# Tuning a minibinder against a SocA-like Panacea domain

A tryptophan sits in a surface loop of the target, flanked by a leucine and a threonine, with glutamate-bearing helices nearby. The target is the antitoxin SocA-like Panacea domain-containing protein of Mycoplasmopsis pullorum, and the binder is a 74-residue minibinder. All structures and outcomes here are predictions from computation, untested by experiment.

Target sequence: MMTLREVSYSFQDLSIKLYDTKITLKKLSYLTYFYVKSYVLDYDLWPFPVAMKMNVDDFVITKLKSFYGLDNARRFKIKDPIEMKRVYSIFEEYGLWTEEALLEEIRREPWYTKISHLKSTNGLYYHVSKFDIKNALESQSTPEEIVPLYFIDDDEYTY

Starting binder: QRRRERREAYREFRKAVRVLIRAIIRGASGKGADEVIEKLRKLAAKLDGDIDPQFVQRILRRAEELVLQSRDDQ

Modelled complex:
């Protein structure tokens, strides 16, 4: 079964191999959110155990800190070619964005309205659920916000 | 309208990146890459604040190396 560690290492590996650039823990958390969202939209299933939480200041996946900086020359590759394509598609869409732009995109999620009043960093976090992600798709269906994570014009895309 | 223009610029930016990265990975000829490099510079400027400049800088460096390698092979 695919793991959070494999997805996170795959994003980092792509960034290093394609752009010779390491991505930050914050950006890794944001990219992982969009991966999970894409997976839930396709399968109506959680891809792996992951605790995603947010307040007005930031979005975090606490478990990622346990792996971050320990991924030197690791070979935790996703074995499923469909899921590796999903990682690549998310990275192609979002990987070049700034942290600020990515966080603002997460703030556009309909479930963010549930937490917009949590103004303190006193350790108060909203825990994002699968149903938050699933209901956001169903309740906020505009073409720009539902555009598939892969792009139609990617006829030369290969992995 | 400004939002529409930025989305279009981003789509073109991604196309340019995809072309350069594909050439870099495959070790393809750098022929014509200088035109795509210049297009990428213009698009990155339009997208200031949304696109991480470190990534742009590294893409451009690798693409320029490919062009120089192509000249040496002739």
């Amino acid at each position: 079964m695919m793991t959070l560690r494999e997805v996170s290492y795959s994003f980092q590996d792509l960034s290093i191999k394609l752009y010779d650039t390491k991505i930050t823990l914050k950006k890794l958390s944001y990219l992982t959110y969009f991966y999970v969202k894409s997976y839930v939209l396709d399968y109506d299933l959680w891809p792996f155990p992951v605790a995603m939480k947010m307040n007005v200041d930031d979005f975090v996946i606490t478990k990622l800190k346990s792996f971050y900086g320990l991924d030197n020359a690791r070979r935790f590759k996703i074995k499923d070619p469909i899921e590796m394509k999903r990682v690549y598609s998310i990275f192609e869409e979002y990987g070049l964005w700034t942290e600020e732009a990515l966080l603002e995109e997460i703030r556009r999620e309909p479930w963010y309205t549930k937490i917009s009043h949590l103004k303190s960093t006193n350790g108060l976090y909203y825990h994002v659920s699968k149903f938050d992600i699933k209901n956001a798709l169903e309740s906020q269906s505009t073409p720009e916000e539902i555009v598939p994570l892969y792009f139609i014009d990617d006829d030369e895309y290969t992995y | 309208q400004r939002r529409r223009e930025r989305r279009e610029a981003y789509r073109e930016f991604r196309k340019a990146v995809r072309v350069l990265i594909r050439a870099i990975i495959r070790g393809a000829s750098g022929k014509g890459a200088d035109e795509v490099i210049e297009k990428l510079r213009k698009l990155a400027a339009k997208l200031d604040g949304d696109i991480d400049p470190q990534f742009v800088q590294r893409i451009l460096r690798r693409a320029e190396e490919l062009v120089l390698q192509s000249r040496d092979d002739q």

The binder meets the target through helix 1, helix 3 and a loop just before helix 3. Each mutant carries one binder mutation and is made from, and compared with, the best design so far.

## 1. R14Q

The R14Q variant of the binder is predicted to lose affinity. Arg14, on helix 1, forms a salt bridge with the target's Glu93, whereas the mutant cannot be placed reliably on the target. Glutamine can hydrogen-bond but has no charge, which suggests that this acidic patch prefers a positive partner. Arg14 stays.

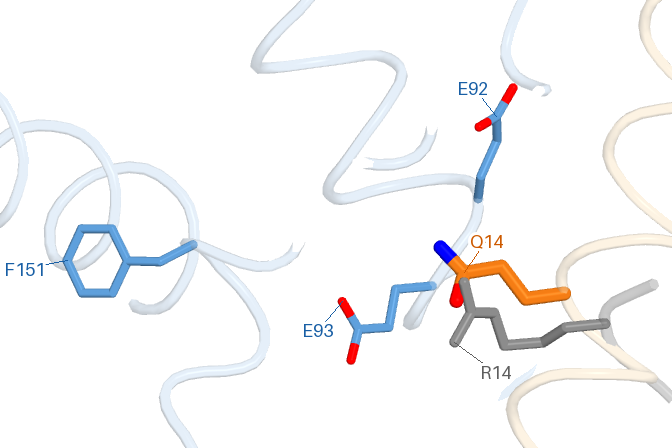
R14Q near the target's Glu92 and Glu93, with the old side chain in gray, the new one in orange and target residues in blue. Each close-up shows one of several predicted models, with close polar atoms joined by dashes; only those that persist from model to model count as bonds in the text.

## 2. R62K

Set against the best design so far, the R62K mutant is indistinguishable in predicted binding. Arg62, on helix 3, hydrogen-bonds to the backbone of the target's Lys17 and Leu18. Lysine instead rests against the target's Tyr19, and the binder sits somewhat differently. Another long, positive side chain seems to serve equally well, and the mutation is not kept.

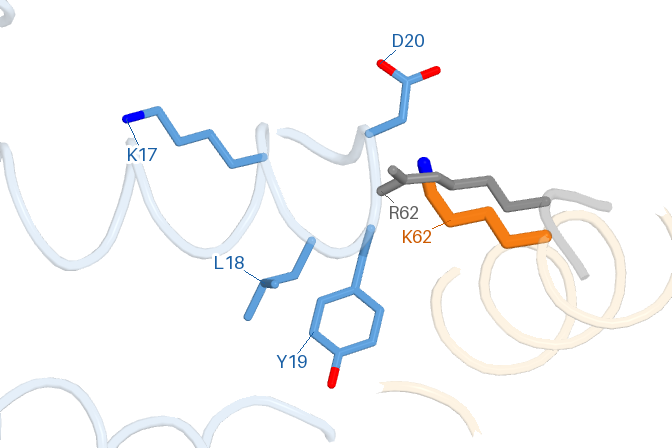
R62K beside target residues Lys17 to Asp20.

## 3. F55Q

F55Q pushes predicted binding sharply downward. The ring of Phe55, on helix 3, lies against the target's Tyr19, Thr21 and Leu96. With glutamine, no dependable binding arrangement emerges. A polar amide is probably a poor substitute for a broad ring on this largely nonpolar surface, and Phe55 remains.

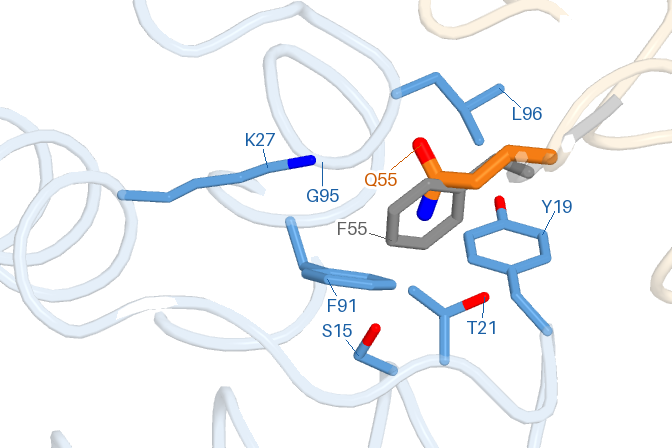
F55Q among target residues including Tyr19, Thr21 and Leu96.

## 4. D52E

For D52E, the prediction is that binding worsens. Asp52, in the binder's loop, hydrogen-bonds backbone to backbone with the target's Leu96, and the mutant's placement is uncertain. Glutamate keeps both the charge and the backbone groups, so the contact alone does not explain the loss. The shorter aspartate, which is retained, may help shape the loop.

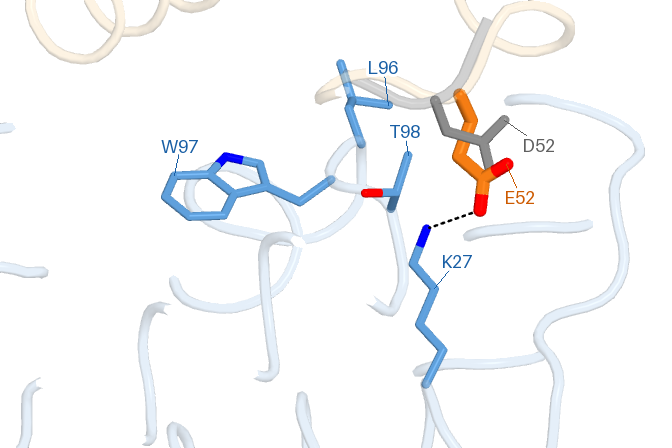
D52E next to the target's Lys27, Leu96, Trp97 and Thr98.

## 5. D52I

Predicted binding with D52I worsens greatly. Again the model finds no reliable complex, so the fate of the backbone bond to the target's Leu96 is unknown. Isoleucine is nonpolar and branches close to the main chain, which could hinder the loop conformation that aspartate allows. The mutation is dropped.

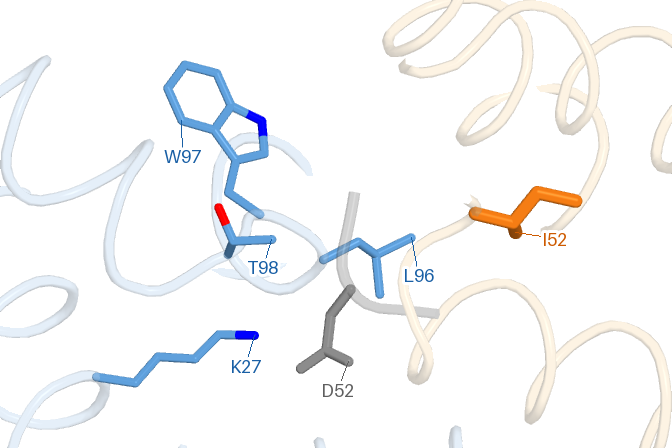
D52I, with the mutant laid onto the earlier design's pose, near the target's Leu96, Trp97 and Thr98.

## 6. F13W

The F13W mutant is expected to lose affinity. Phe13, on helix 1, makes a hydrophobic contact with the target's Leu96, while the tryptophan version has no trustworthy docked position. Both residues are aromatic, so the larger double ring may simply be too much for the space. Phe13 is kept.

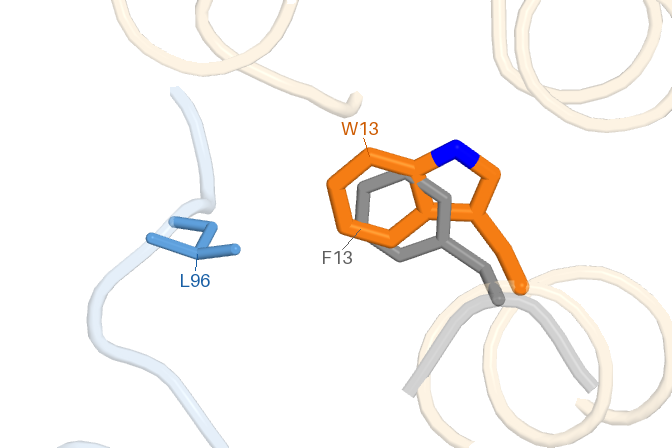
F13W beside the target's Leu96.

## 7. I21M

Compared with the best design so far, the I21M mutant is far superior in predicted binding. Ile21, on helix 1, touches the target's Tyr19. With methionine the binder resettles, and the side chain reaches the target's Leu14, Leu18, Tyr88, Phe91 and Glu92. A flexible, unbranched chain plausibly fits this mostly hydrophobic pocket better than isoleucine can.

Elsewhere, the binder's Val17 and Arg18 now lean on the target's Glu92, and its Ile24 on the target's Leu18. The binder's Tyr10 loses hydrogen bonds to the target's Glu93 backbone and Trp97, and Phe55 leaves the target's Leu96. One mutation can thus rearrange much of an interface. This mutant becomes the best design so far.

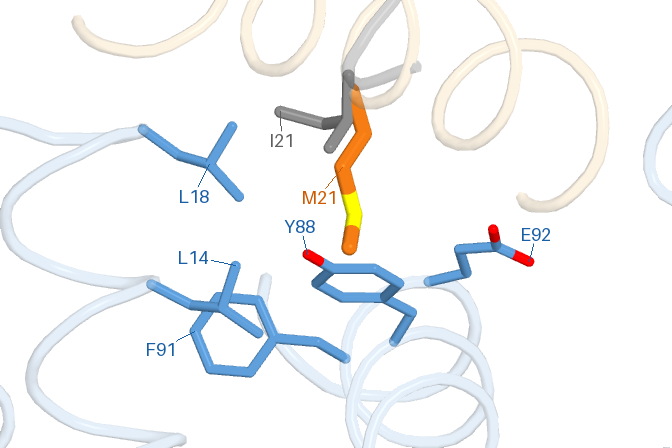
I21M, with the old binder laid onto the new pose, among the target's Leu14, Leu18, Tyr88, Phe91 and Glu92.

## 8. I51Q

I51Q drives predicted binding steeply downward. Ile51, in the binder's loop, nestles against the target's Leu96 and Trp97, and the glutamine mutant cannot be docked with confidence. Covering these greasy side chains with a polar group is likely to be costly, so Ile51 stays.

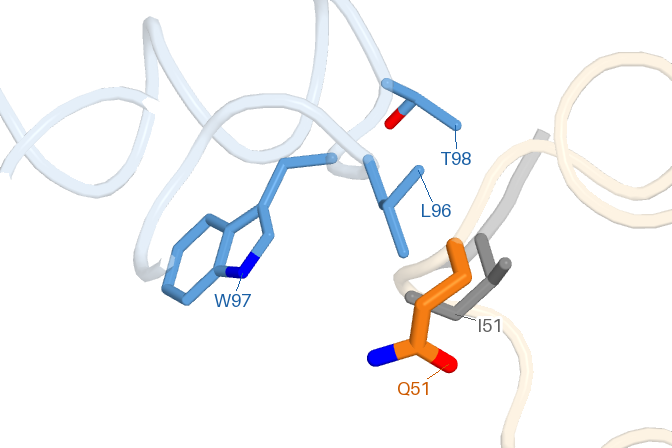
I51Q next to the target's Leu96, Trp97 and Thr98.

## 9. V56A

The computed consequence of V56A is that binding worsens greatly. Val56, on helix 3, only grazes the target's Leu96, yet the alanine mutant has no reliable placement. So slight a contact does not account for the result. Valine may instead support the binder's own packing, and it is retained.

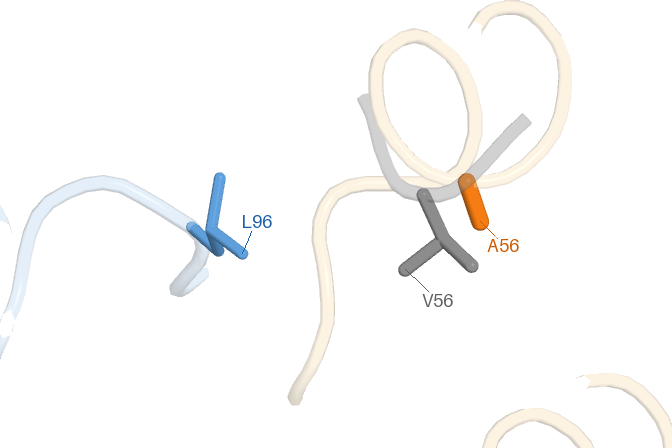
V56A near the target's Leu96.

## 10. Y10R

Predicted binding with Y10R improves. Tyr10, on helix 1, now only rests against the target's Trp97. Arginine preserves that contact and adds salt bridges to the target's Glu93 and Glu105, so its long stem and charged tip appear well matched to a ring bordered by acids.

The binder's Arg7, Arg18 and Asp52 also gain contacts with the target's Glu144, Tyr157 and Thr98, respectively, while Ile51 loses touch with the target's Leu96. The best design so far now carries I21M and Y10R.

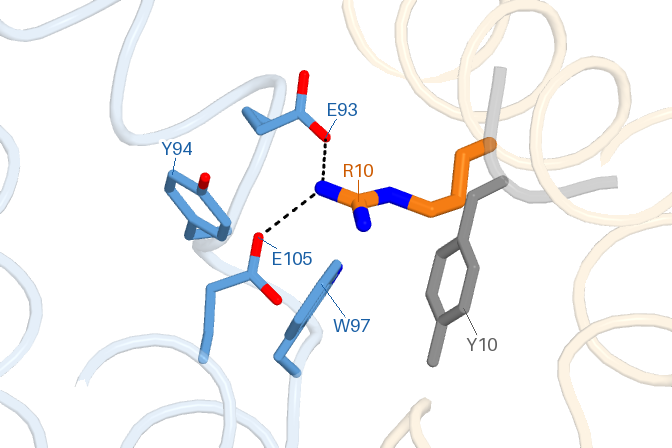
Y10R among the target's Glu93, Tyr94, Trp97 and Glu105.

## 11. I25L

The I25L mutant is predicted to keep its affinity. Ile25, on helix 1, lies against the target's Tyr88 and Tyr159. Leucine holds on to Tyr88 and trades Tyr159 for the target's Leu14, Lys17 and Leu18. Either hydrophobic shape seems adequate, and touching more residues brings no clear gain. Ile25 remains.

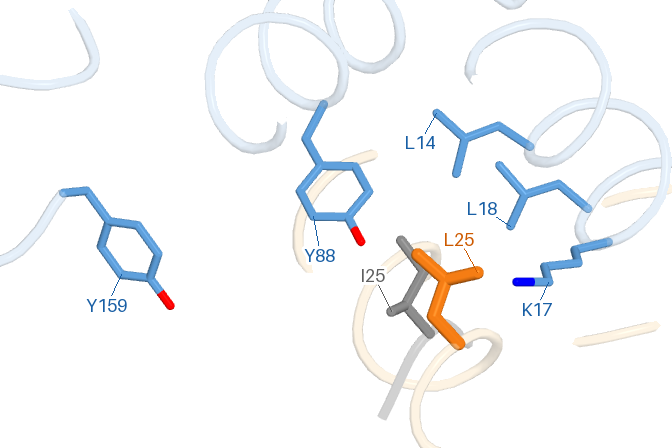
I25L among the target's Leu14, Lys17, Leu18, Tyr88 and Tyr159.

## 12. D50A

Against the best design so far, the D50A mutant is inferior in modelled binding. Asp50, in the binder's loop, shares a backbone hydrogen bond with the target's Thr98 and touches its Ala101. Alanine keeps the bond but loses Ala101. Other contacts change too: the binder's Arg58 gains a salt bridge to the target's Asp20, while Arg10 loses its bridge to the target's Glu93. Aspartate may help align the wider interface, and it stays.

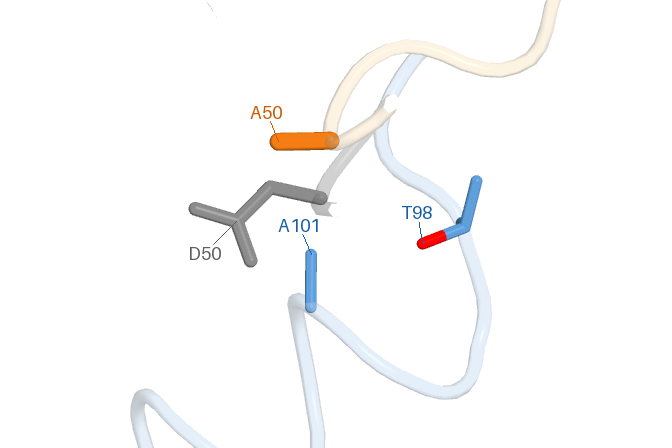
D50A beside the target's Thr98 and Ala101.

## 13. R62K

R62K, now alongside I21M and Y10R, moves predicted binding neither up nor down. Like arginine, lysine hydrogen-bonds to the backbone of the target's Lys17. It also touches the target's Lys17 and Leu18 and forms a salt bridge with its Asp20. Meanwhile, the binder's Asp52 and Ile59 lose contact with the target's Thr98 and Tyr19, respectively. These changes may cancel out, and Arg62 is kept.

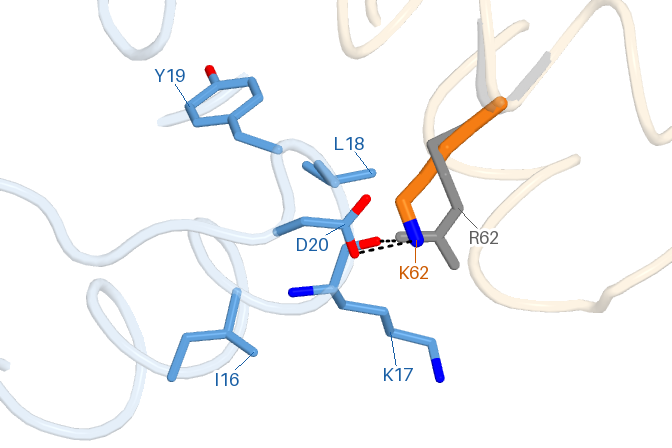
R62K beside target residues Ile16 to Asp20.

## 14. I25E

For I25E, the model reports that binding worsens greatly. Where Ile25 lies against the target's Tyr88 and Tyr159, glutamate merely brushes the target's Leu18. The binder moves, and its Arg10 and Arg14 lose their salt bridges to the target's Glu93. Since leucine is tolerated here, the likely problem is a negative charge on a hydrophobic patch. The mutation is discarded.

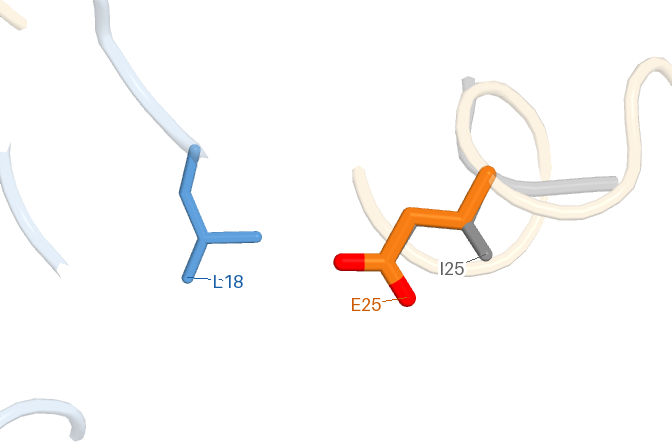
I25E, with the old binder laid onto the new pose, near the target's Leu18.

## 15. R7Q

Predicted binding with R7Q holds. Arg7, early in helix 1, forms a salt bridge with the target's Glu144, whereas glutamine makes no lasting contact with the target. A bridge at the edge of an interface competes with water, which may be why this one is dispensable. With nothing gained, Arg7 stays.

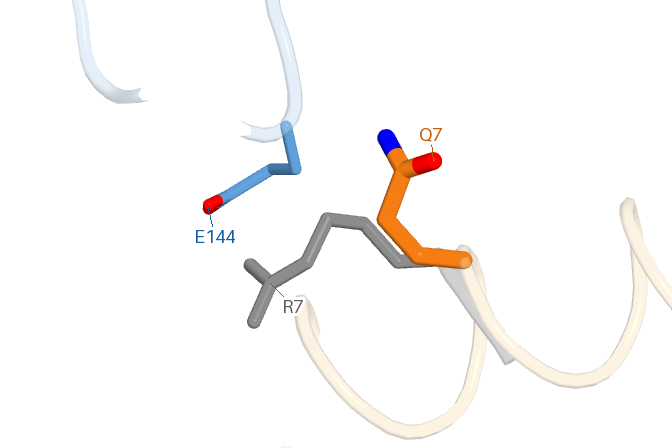
R7Q near the target's Glu144.

## 16. R62L

The R62L mutant is predicted to lose much of its affinity. Leucine cannot make Arg62's hydrogen bond to the backbone of the target's Lys17, and it finds no persistent partner. The binder changes position, and its Arg10 loses the salt bridge to the target's Glu93. Given that lysine is tolerated, this site seems to need a long side chain with a positive, hydrogen-donating tip. Arg62 remains.

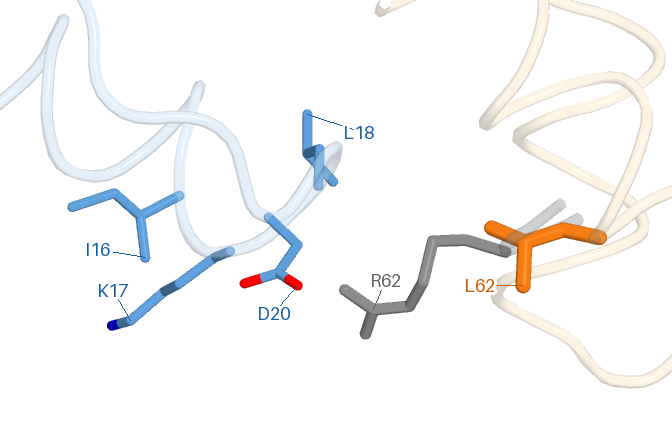
R62L near the target's Ile16, Lys17, Leu18 and Asp20.

## 17. M21K

Set beside the best design so far, the M21K mutant is far inferior in predicted binding. Met21 sits among the target's Leu18, Tyr88, Phe91, Glu92 and Tyr159, while the lysine mutant yields no credible complex. Lysine is also long and flexible, but burying its charge probably costs more than the nearby Glu92 can repay. Met21 is retained.

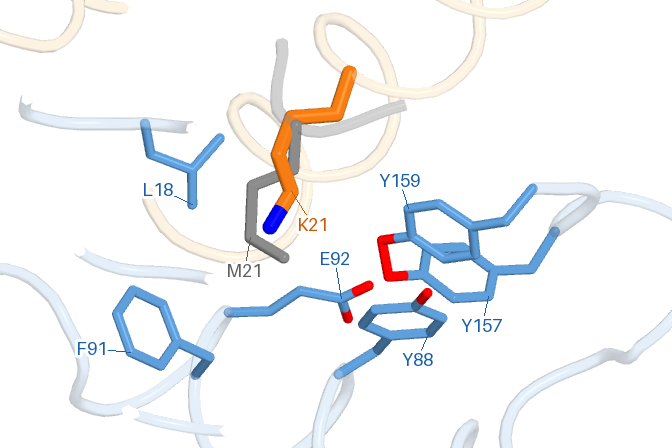
M21K, with the mutant laid onto the earlier design's pose, among target residues including Leu18, Tyr88, Phe91 and Glu92.

## 18. R58S

R58S leaves predicted binding about where it is. Arg58, on helix 3, hydrogen-bonds to the backbone of the target's Tyr19 and Asp20 and touches its Tyr19 and Thr21. Serine keeps only the side-on contact with Tyr19, and the binder's Met21 and Ile59 part from the target's Tyr88 and Leu96, respectively. The contacts do not explain why these losses cost so little. Arg58 stays.

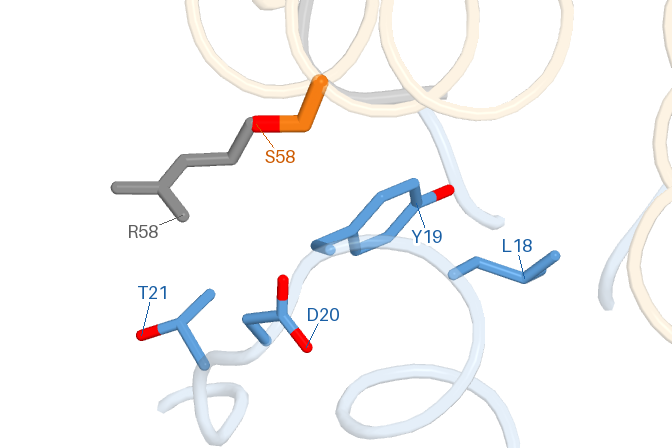
R58S beside target residues Leu18 to Thr21.

## 19. D52H

The computed effect of D52H is that binding worsens. Histidine preserves Asp52's backbone bond to the target's Leu96 and its contact with the target's Thr98. Further away, the binder's Arg7, Arg18 and Phe55 lose touch with the target's Glu144, Tyr157 and Lys27, respectively. As with glutamate and isoleucine, a larger residue may subtly distort the loop. Aspartate is kept.

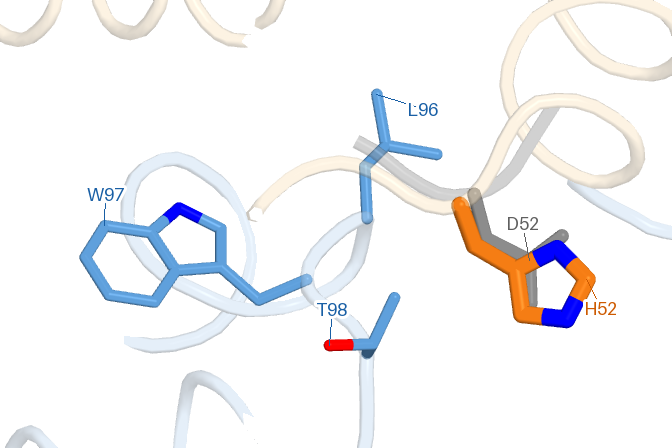
D52H next to the target's Leu96, Trp97 and Thr98.

## The resulting design

The best design overall carries I21M and Y10R. Its predicted binding is far better than that of the starting binder, and its interface is modelled with confidence.

Final binder: QRRRERREARREFRKAVRVLMRAIIRGASGKGADEVIEKLRKLAAKLDGDIDPQFVQRILRRAEELVLQSRDDQ

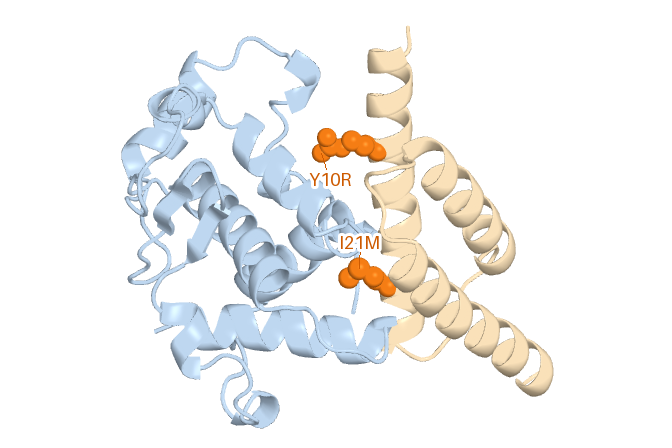
The whole final complex, with the target in pale blue, the binder in pale orange and the side chains that differ from the start as orange spheres.

## What this target wants from a binder

Along helix 1, the predictions favor methionine at binder position 21, reaching into the pocket around the target's Leu18, Tyr88 and Phe91, with isoleucine or leucine nearby at 25. They also favor arginines at binder positions 10 and 14, facing the target's Glu93, with Arg10 extending to the target's Trp97 and Glu105.

Around the target's Leu96, Trp97 and Tyr19, the models prefer the binder's hydrophobic Phe13, Ile51, Phe55 and Val56. In the binder's loop they prefer aspartates at 50 and 52, even though the hydrogen bonds there run through the backbone. Binder position 62 does well with arginine or lysine, while 7 and 58 tolerate the neutral polar replacements tried.

The changes to avoid, by these predictions, are lysine at binder position 21, glutamate at 25, glutamine at 14, 51 or 55, extra bulk at 13 or 52, alanine at 50 or 56, and leucine at 62.